A binder at this site must meet two kinds of chemistry at once: helical surface bearing leucine, isoleucine and phenylalanine, and nearby acidic and polar groups that are costly to strip of water without a hydrogen-bonding partner. The target is a DUF2993 domain-containing protein from an Acidobacteriota bacterium, possibly a single domain of it, and the binder is an antibody Fv. All structures and binding effects are computed, and none has been tested experimentally.

Target sequence: MNWIVAAMVMLGAAAPAPQGGPPTAADGREFESALGRILLNAATPRRGEPREVIITERAVAGFLRFQAADSLPPGLADPELRMEAGGRLTVTATVDLDAVREQQSPGPLNPLRFLSGSVPVTAIGIVQSSRRTLTIRIESARVGALPVPATLVAELVQVYTRSDQYPDGIDVSEPIPLPSGIDAVRVESRRTVVVQ

Starting Fv: VH: EVQLVESGGGVVQPGRSLRLSCAASGFNFSVYDMHWVRQAPGKGLEWVAVIMVVNGKTYYADSVKGRFTISRDNSKSTLYLQMNNLRAEDTAVYYCARVLGPAIFTGGIFPTALLYWGQGTLVTVSS VL: QSVLTQPPSVSAAPGQKVTISCSGSSSNIGSNMVSWYQQLPGTAPKLLIYDDSKRPSGIPDRFSGSKSGTSATLGITGLQTGDEADYYCGTRDSSTNTGVFGGGTKLTVL

Numbering is sequential along each chain. Binder residues are marked HC (heavy chain) or LC (light chain), and unmarked residues belong to the target. Each mutant derives from the parent sequence, the best design up to that point.

Here HC Thr112→Ile + HC Tyr116→Val + LC Asp51→Tyr lowers predicted binding. Valine cannot reproduce the hydrogen bond from HC Tyr116 to Asp70, while HC 112 remains marginal to Asp164. LC Tyr51 gains contact with Ser163, but HC Val31 and HC Tyr32 lose their packing against Glu32. The losses at these two acids may outweigh the gain.

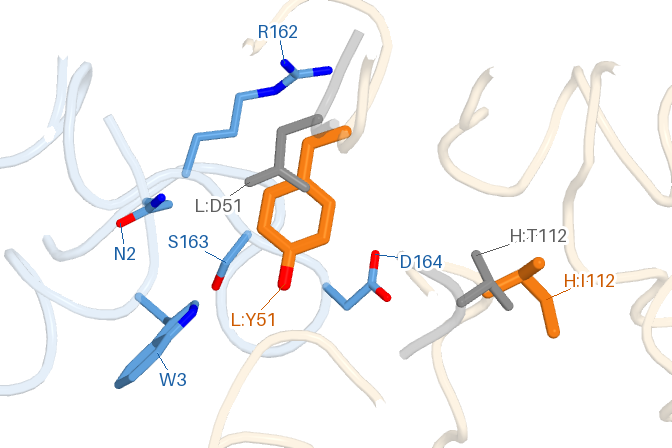
LC Asp51→Tyr and HC Thr112→Ile near Arg162, Ser163 and Asp164, with old side chains gray, new ones orange and target residues blue. Each close-up shows one of several predicted models, with close polar atoms joined by dashes; only those that persist from model to model count as bonds in the text.

The mutant HC Leu100→Met + HC Pro111→Asn + HC Tyr116→Pro is predicted to be affinity-reducing. Methionine rests against Ser71 as leucine does, and HC 111 remains peripheral. Proline, like valine, forfeits the hydrogen bond to Asp70, a plausible cost despite a new bond between LC Arg55 and Gln103.

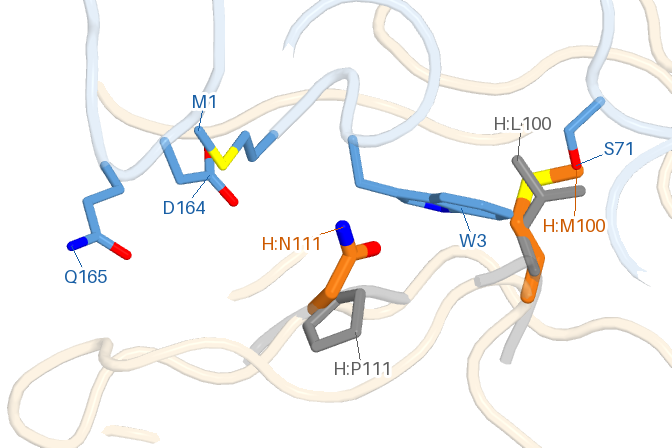
HC Leu100→Met and HC Pro111→Asn with Ser71, Asp164 and Gln165.

HC Tyr32→Lys + HC Ile109→Leu + LC Ser57→Ala is modelled as a probably much worse binder. No reliable complex emerges, so only the old contacts offer clues. HC Ile109 merely grazes the target and LC Ser57 bonds to Asp70 through its backbone. The likeliest suspect is the loss of HC Tyr32, which both covers and hydrogen-bonds to Glu32.

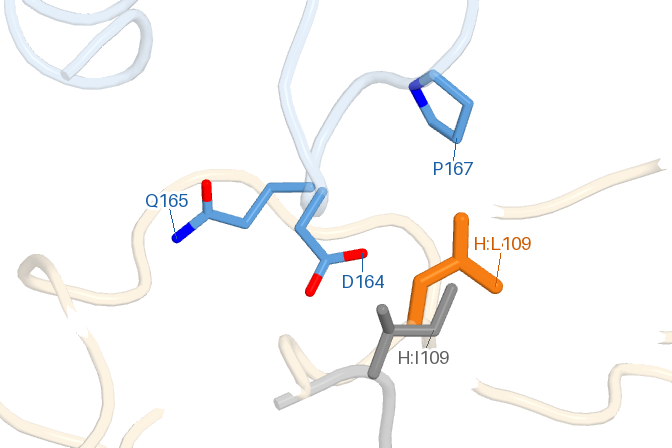
HC Ile109→Leu beside Asp164, Gln165 and Pro167.

The predicted affinity of HC Val53→Phe + HC Ile109→Asn is far lower than that of the parent sequence. The original side chains only brush Leu39 and the Asp164–Gln165 loop, respectively, and the mutant has no dependable placement. The contacts leave this result unexplained.

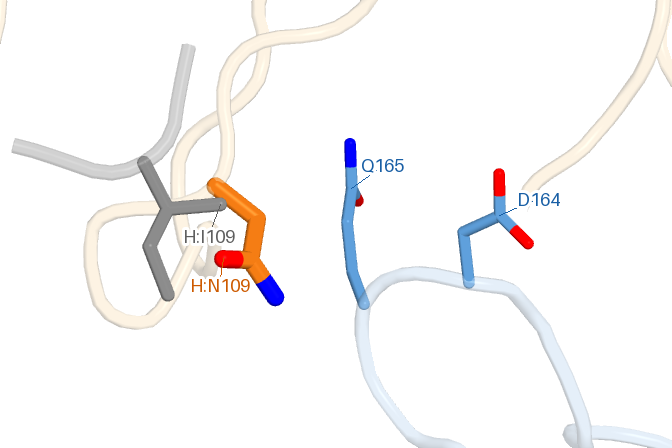
HC Ile109→Asn beside Asp164 and Gln165.

With HC Asn28→Thr + LC Lys54→Met + LC Ser57→Lys, the modelled interaction benefits. In CDR-H1, threonine keeps the backbone bond to Glu32 and adds another through its hydroxyl. In CDR-L2, uncharged methionine nestles against Met1, Gln103 and Tyr160, where lysine makes only glancing contacts. LC Lys57 preserves the backbone bond and packing at Asp70. The individual contributions are inseparable, and all three mutations enter the parent sequence.

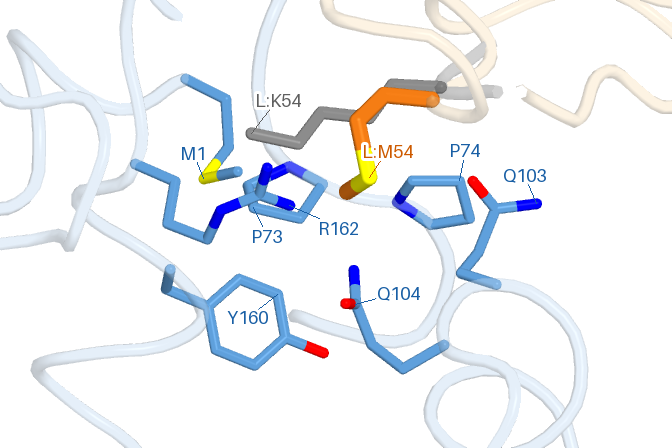
LC Lys54→Met among Met1, Pro73, Pro74, Gln103, Tyr160 and Arg162.

Here HC Phe27→Lys + HC Tyr116→Gly + LC Arg55→Gln sharply lowers computed binding, leaving no credible bound arrangement. In the parent sequence these positions only skim Glu32, Asp70 and the Pro74/Gln103 region, respectively. Removing two aromatic side chains may instead unsettle the antibody's own loops.

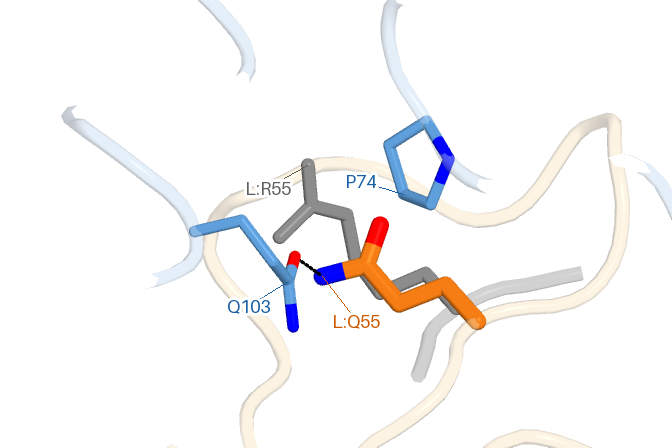
LC Arg55→Gln near Pro74 and Gln103.

The CDR-H3 pair HC Phe105→Pro + HC Thr106→Gly is predicted to be affinity-enhancing. Proline retains phenylalanine's contacts with Ile38, Leu39, Pro179 and Ile182, exchanging Ala42 for Leu35. Glycine gives up threonine's contact with Gln165 and lies lightly against Pro179 and Ser180. Proline followed by glycine favors tight turns, which may seat the loop better on this hydrophobic patch. Both mutations are carried forward.

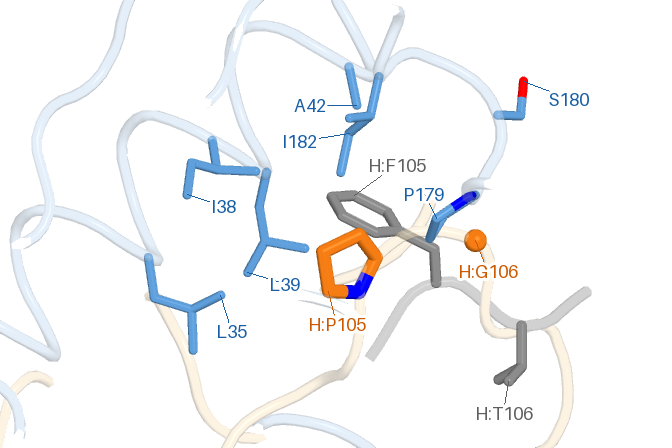
HC Phe105→Pro and HC Thr106→Gly with Leu35, Ile38, Leu39, Pro179 and Ile182.

HC Ala103→Tyr + HC Pro105→Asp + LC Arg55→Val is expected to bind much more weakly. Aspartate abandons the whole hydrophobic patch, as might be anticipated for a charge that is expensive to bury. HC Tyr103 reaches Gln165 in place of alanine's slight contact with Leu35 and Leu39. Gln103 also loses the hydrogen bonds it now has with LC Arg55 and the LC Ser53 backbone.

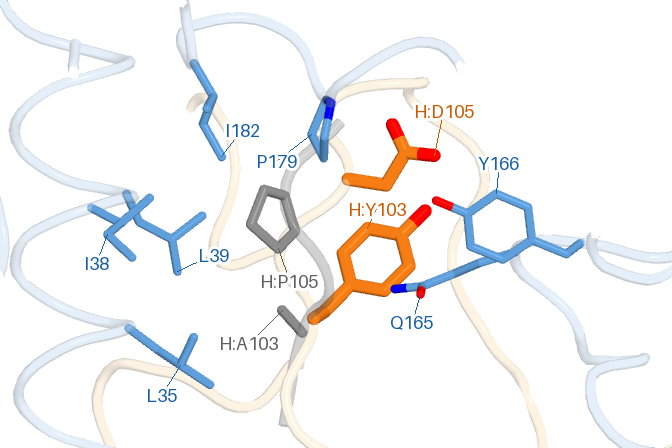
HC Pro105→Asp and HC Ala103→Tyr with Leu35, Leu39, Gln165 and Tyr166.

For HC Gly26→Tyr + HC Val31→Thr + HC Tyr32→His, modelled affinity falls far below that of the parent sequence. HC 26 stays clear of the target and HC Thr31 keeps valine's contact with Leu39. The shorter histidine, however, loses both the bond and the packing at Glu32. Together with the lysine mutant, this suggests a need for tyrosine's ring and hydroxyl, although neither mutant isolates the position.

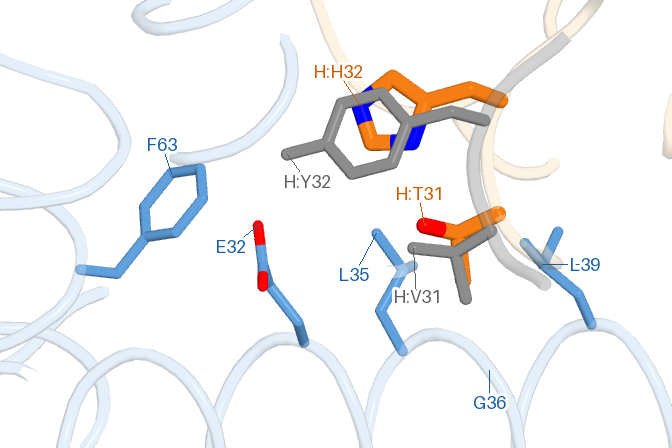
HC Val31→Thr and HC Tyr32→His near Glu32, Leu35 and Leu39.

Under HC Pro105→Phe + LC Lys57→Ser, which restores two starting residues, the predicted interaction suffers greatly. Serine holds Asp70 just as lysine does. Phenylalanine, now beside HC Gly106, leaves Leu35, Ile38, Leu39 and Ile182 for Met10 and Tyr166, keeping Pro179. Hydrophobicity alone thus seems insufficient at HC 105, where placement may depend on the neighboring backbone.

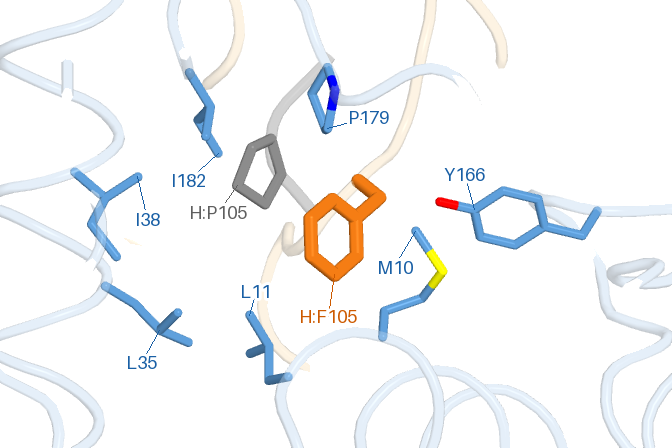
HC Pro105→Phe with Met10, Leu35, Ile38, Tyr166, Pro179 and Ile182.

Here HC Val53→Trp + HC Phe110→Asn + LC Met33→Arg greatly lowers predicted binding, and no trustworthy complex forms. HC Phe110 is peripheral, but HC Val53 now sits against Leu39, where tryptophan may be too bulky. LC Met33 lies along Arg162, Ser163 and Asp164 and bonds to the last through its backbone, so arginine there could be repelled by Arg162.

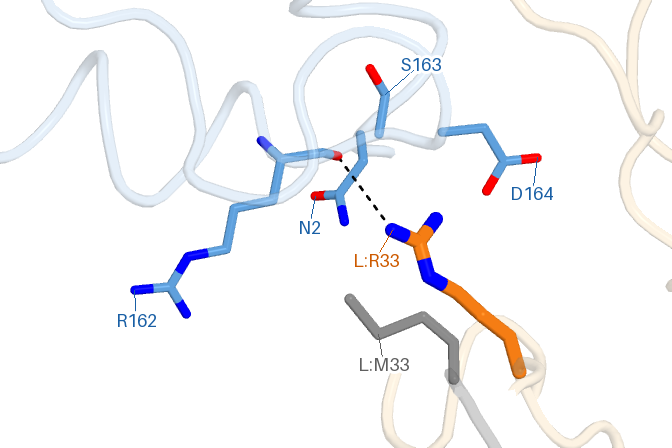
LC Met33→Arg beside Arg162, Ser163 and Asp164.

HC Gly101→Glu + LC Met33→Arg + LC Ser53→Met is computed to be strongly affinity-reducing. The antibody shifts, and LC Arg33 leaves the Arg162 loop to form a salt bridge with Glu32, an acid that HC Glu101 also approaches. LC 53 loses its bond to Gln103, HC Leu100 leaves Ser71, and HC Pro105 releases Pro179 and Ile182. The new ion pair apparently cannot repay these losses.

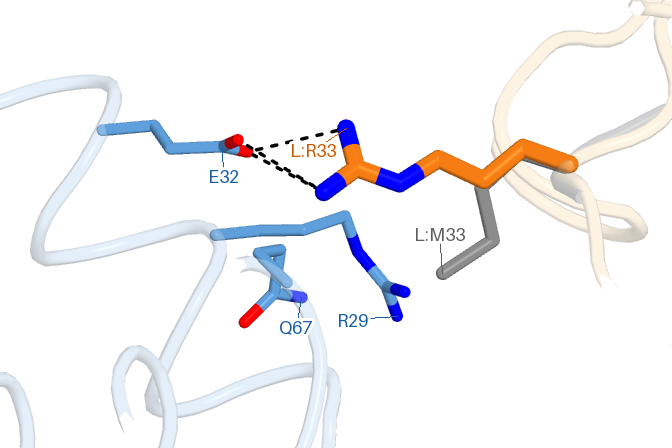
LC Met33→Arg with Arg29, Glu32 and Gln67, the old binder being superposed on the new pose.

HC Thr28→Lys + HC Gly107→Gln + LC Tyr50→Ile is predicted to be a far poorer binder, with no well-defined binding mode. It removes the hydroxyl that bonds to Glu32 and the framework aromatic that lies against Ser71 and bonds to its backbone. Glutamine may also constrain CDR-H3, where glycine only grazes Gln165. Any of these could be responsible.

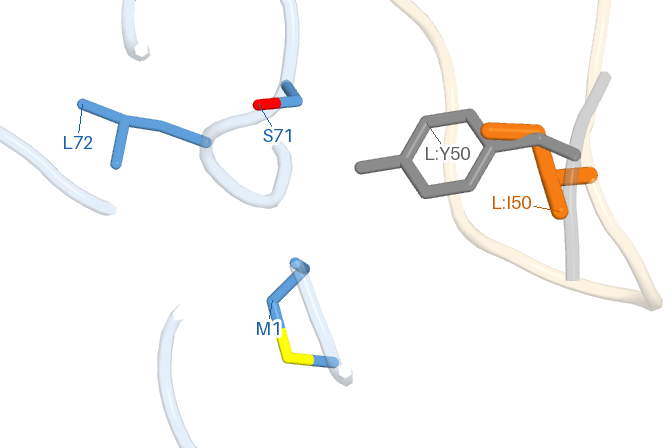
LC Tyr50→Ile near Ser71 and Leu72, with the mutant superposed on the pose of the parent sequence.

The expected affinity of HC Gly106→Thr + LC Ser53→Thr + LC Lys57→Leu is much lower than that of the parent sequence, and its placement is uncertain. The two LC positions bond to Gln103 and Asp70 through backbone atoms that the mutations retain, so contacts explain little. Threonine may be poorly tolerated in the turn after HC Pro105.

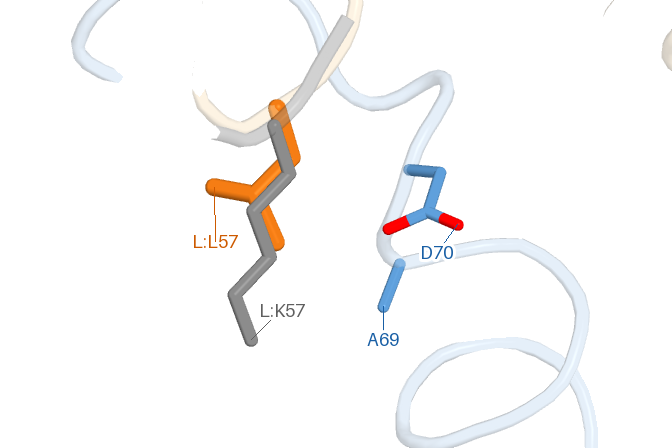
LC Lys57→Leu beside Ala69 and Asp70.

With HC Gly101→Asn + LC Tyr50→Trp + LC Asp51→Asn, the computed interaction benefits. Tryptophan keeps an aromatic surface against Ser71 but loses tyrosine's hydrogen bond, while HC Asn101, replacing a nearly disengaged glycine, supplies a new bond to that serine. LC Asn51, unlike the marginal aspartate, can donate a bond to the Arg162 backbone. HC Leu115 and LC Pro56 close onto Asp70, although HC Pro105 loses Leu35. The three mutations are retained as a group.

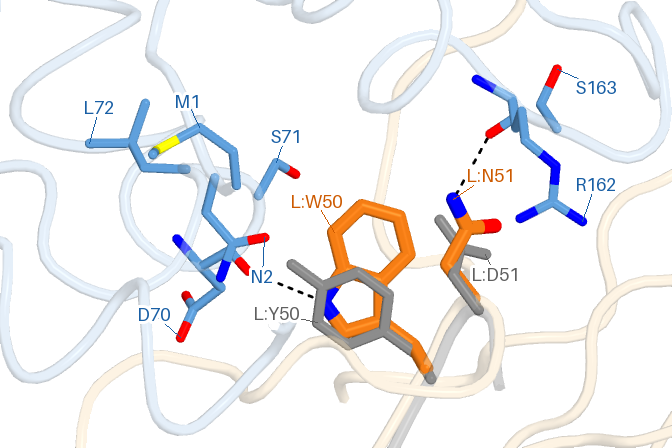
LC Tyr50→Trp and LC Asp51→Asn with Asp70, Ser71, Arg162 and Ser163.

This mutant is the best design overall, with a confidently modelled interface and predicted binding far better than that of the starting Fv.

Final Fv: VH: EVQLVESGGGVVQPGRSLRLSCAASGFTFSVYDMHWVRQAPGKGLEWVAVIMVVNGKTYYADSVKGRFTISRDNSKSTLYLQMNNLRAEDTAVYYCARVLNPAIPGGGIFPTALLYWGQGTLVTVSS VL: QSVLTQPPSVSAAPGQKVTISCSGSSSNIGSNMVSWYQQLPGTAPKLLIWNDSMRPKGIPDRFSGSKSGTSATLGITGLQTGDEADYYCGTRDSSTNTGVFGGGTKLTVL

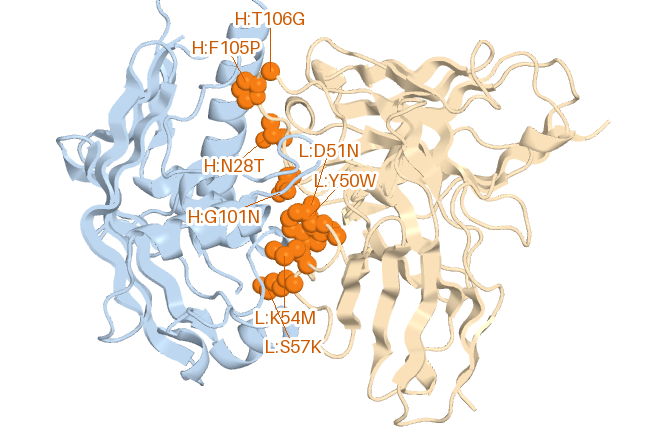
The final complex, with the target pale blue, the binder pale orange and side chains differing from the start shown as orange spheres.

The predictions favor a binder that matches each patch separately, though grouped mutations make every single preference an inference. Glu32 is best served by hydroxyls from HC Thr28 and HC Tyr32. The hydrophobic surface around Leu35, Leu39, Phe63 and Ile182 takes compact nonpolar residues at HC 31, 102, 103 and 105, with glycine following HC Pro105. Ser71 suits an aromatic at LC 50, alongside HC Leu100 and the amide of HC Asn101, while Asp70 is held by HC Leu115, LC Pro56 and the LC 57 backbone.

Elsewhere on the light chain, the models favor methionine at LC 33 along the Arg162 loop and at LC 54 against Pro73, Pro74 and Tyr160. LC Asn51 and a salt bridge from LC Asp52 secure Arg162, and LC Ser53 and LC Arg55 bond to Gln103. They disfavor charge at HC 105, arginine at LC 33, bulky aromatics at HC 53 and loss of the tyrosines at HC 32 and HC 116. LC Asp61 remains close to the like-charged Glu102, a possible liability that is untested.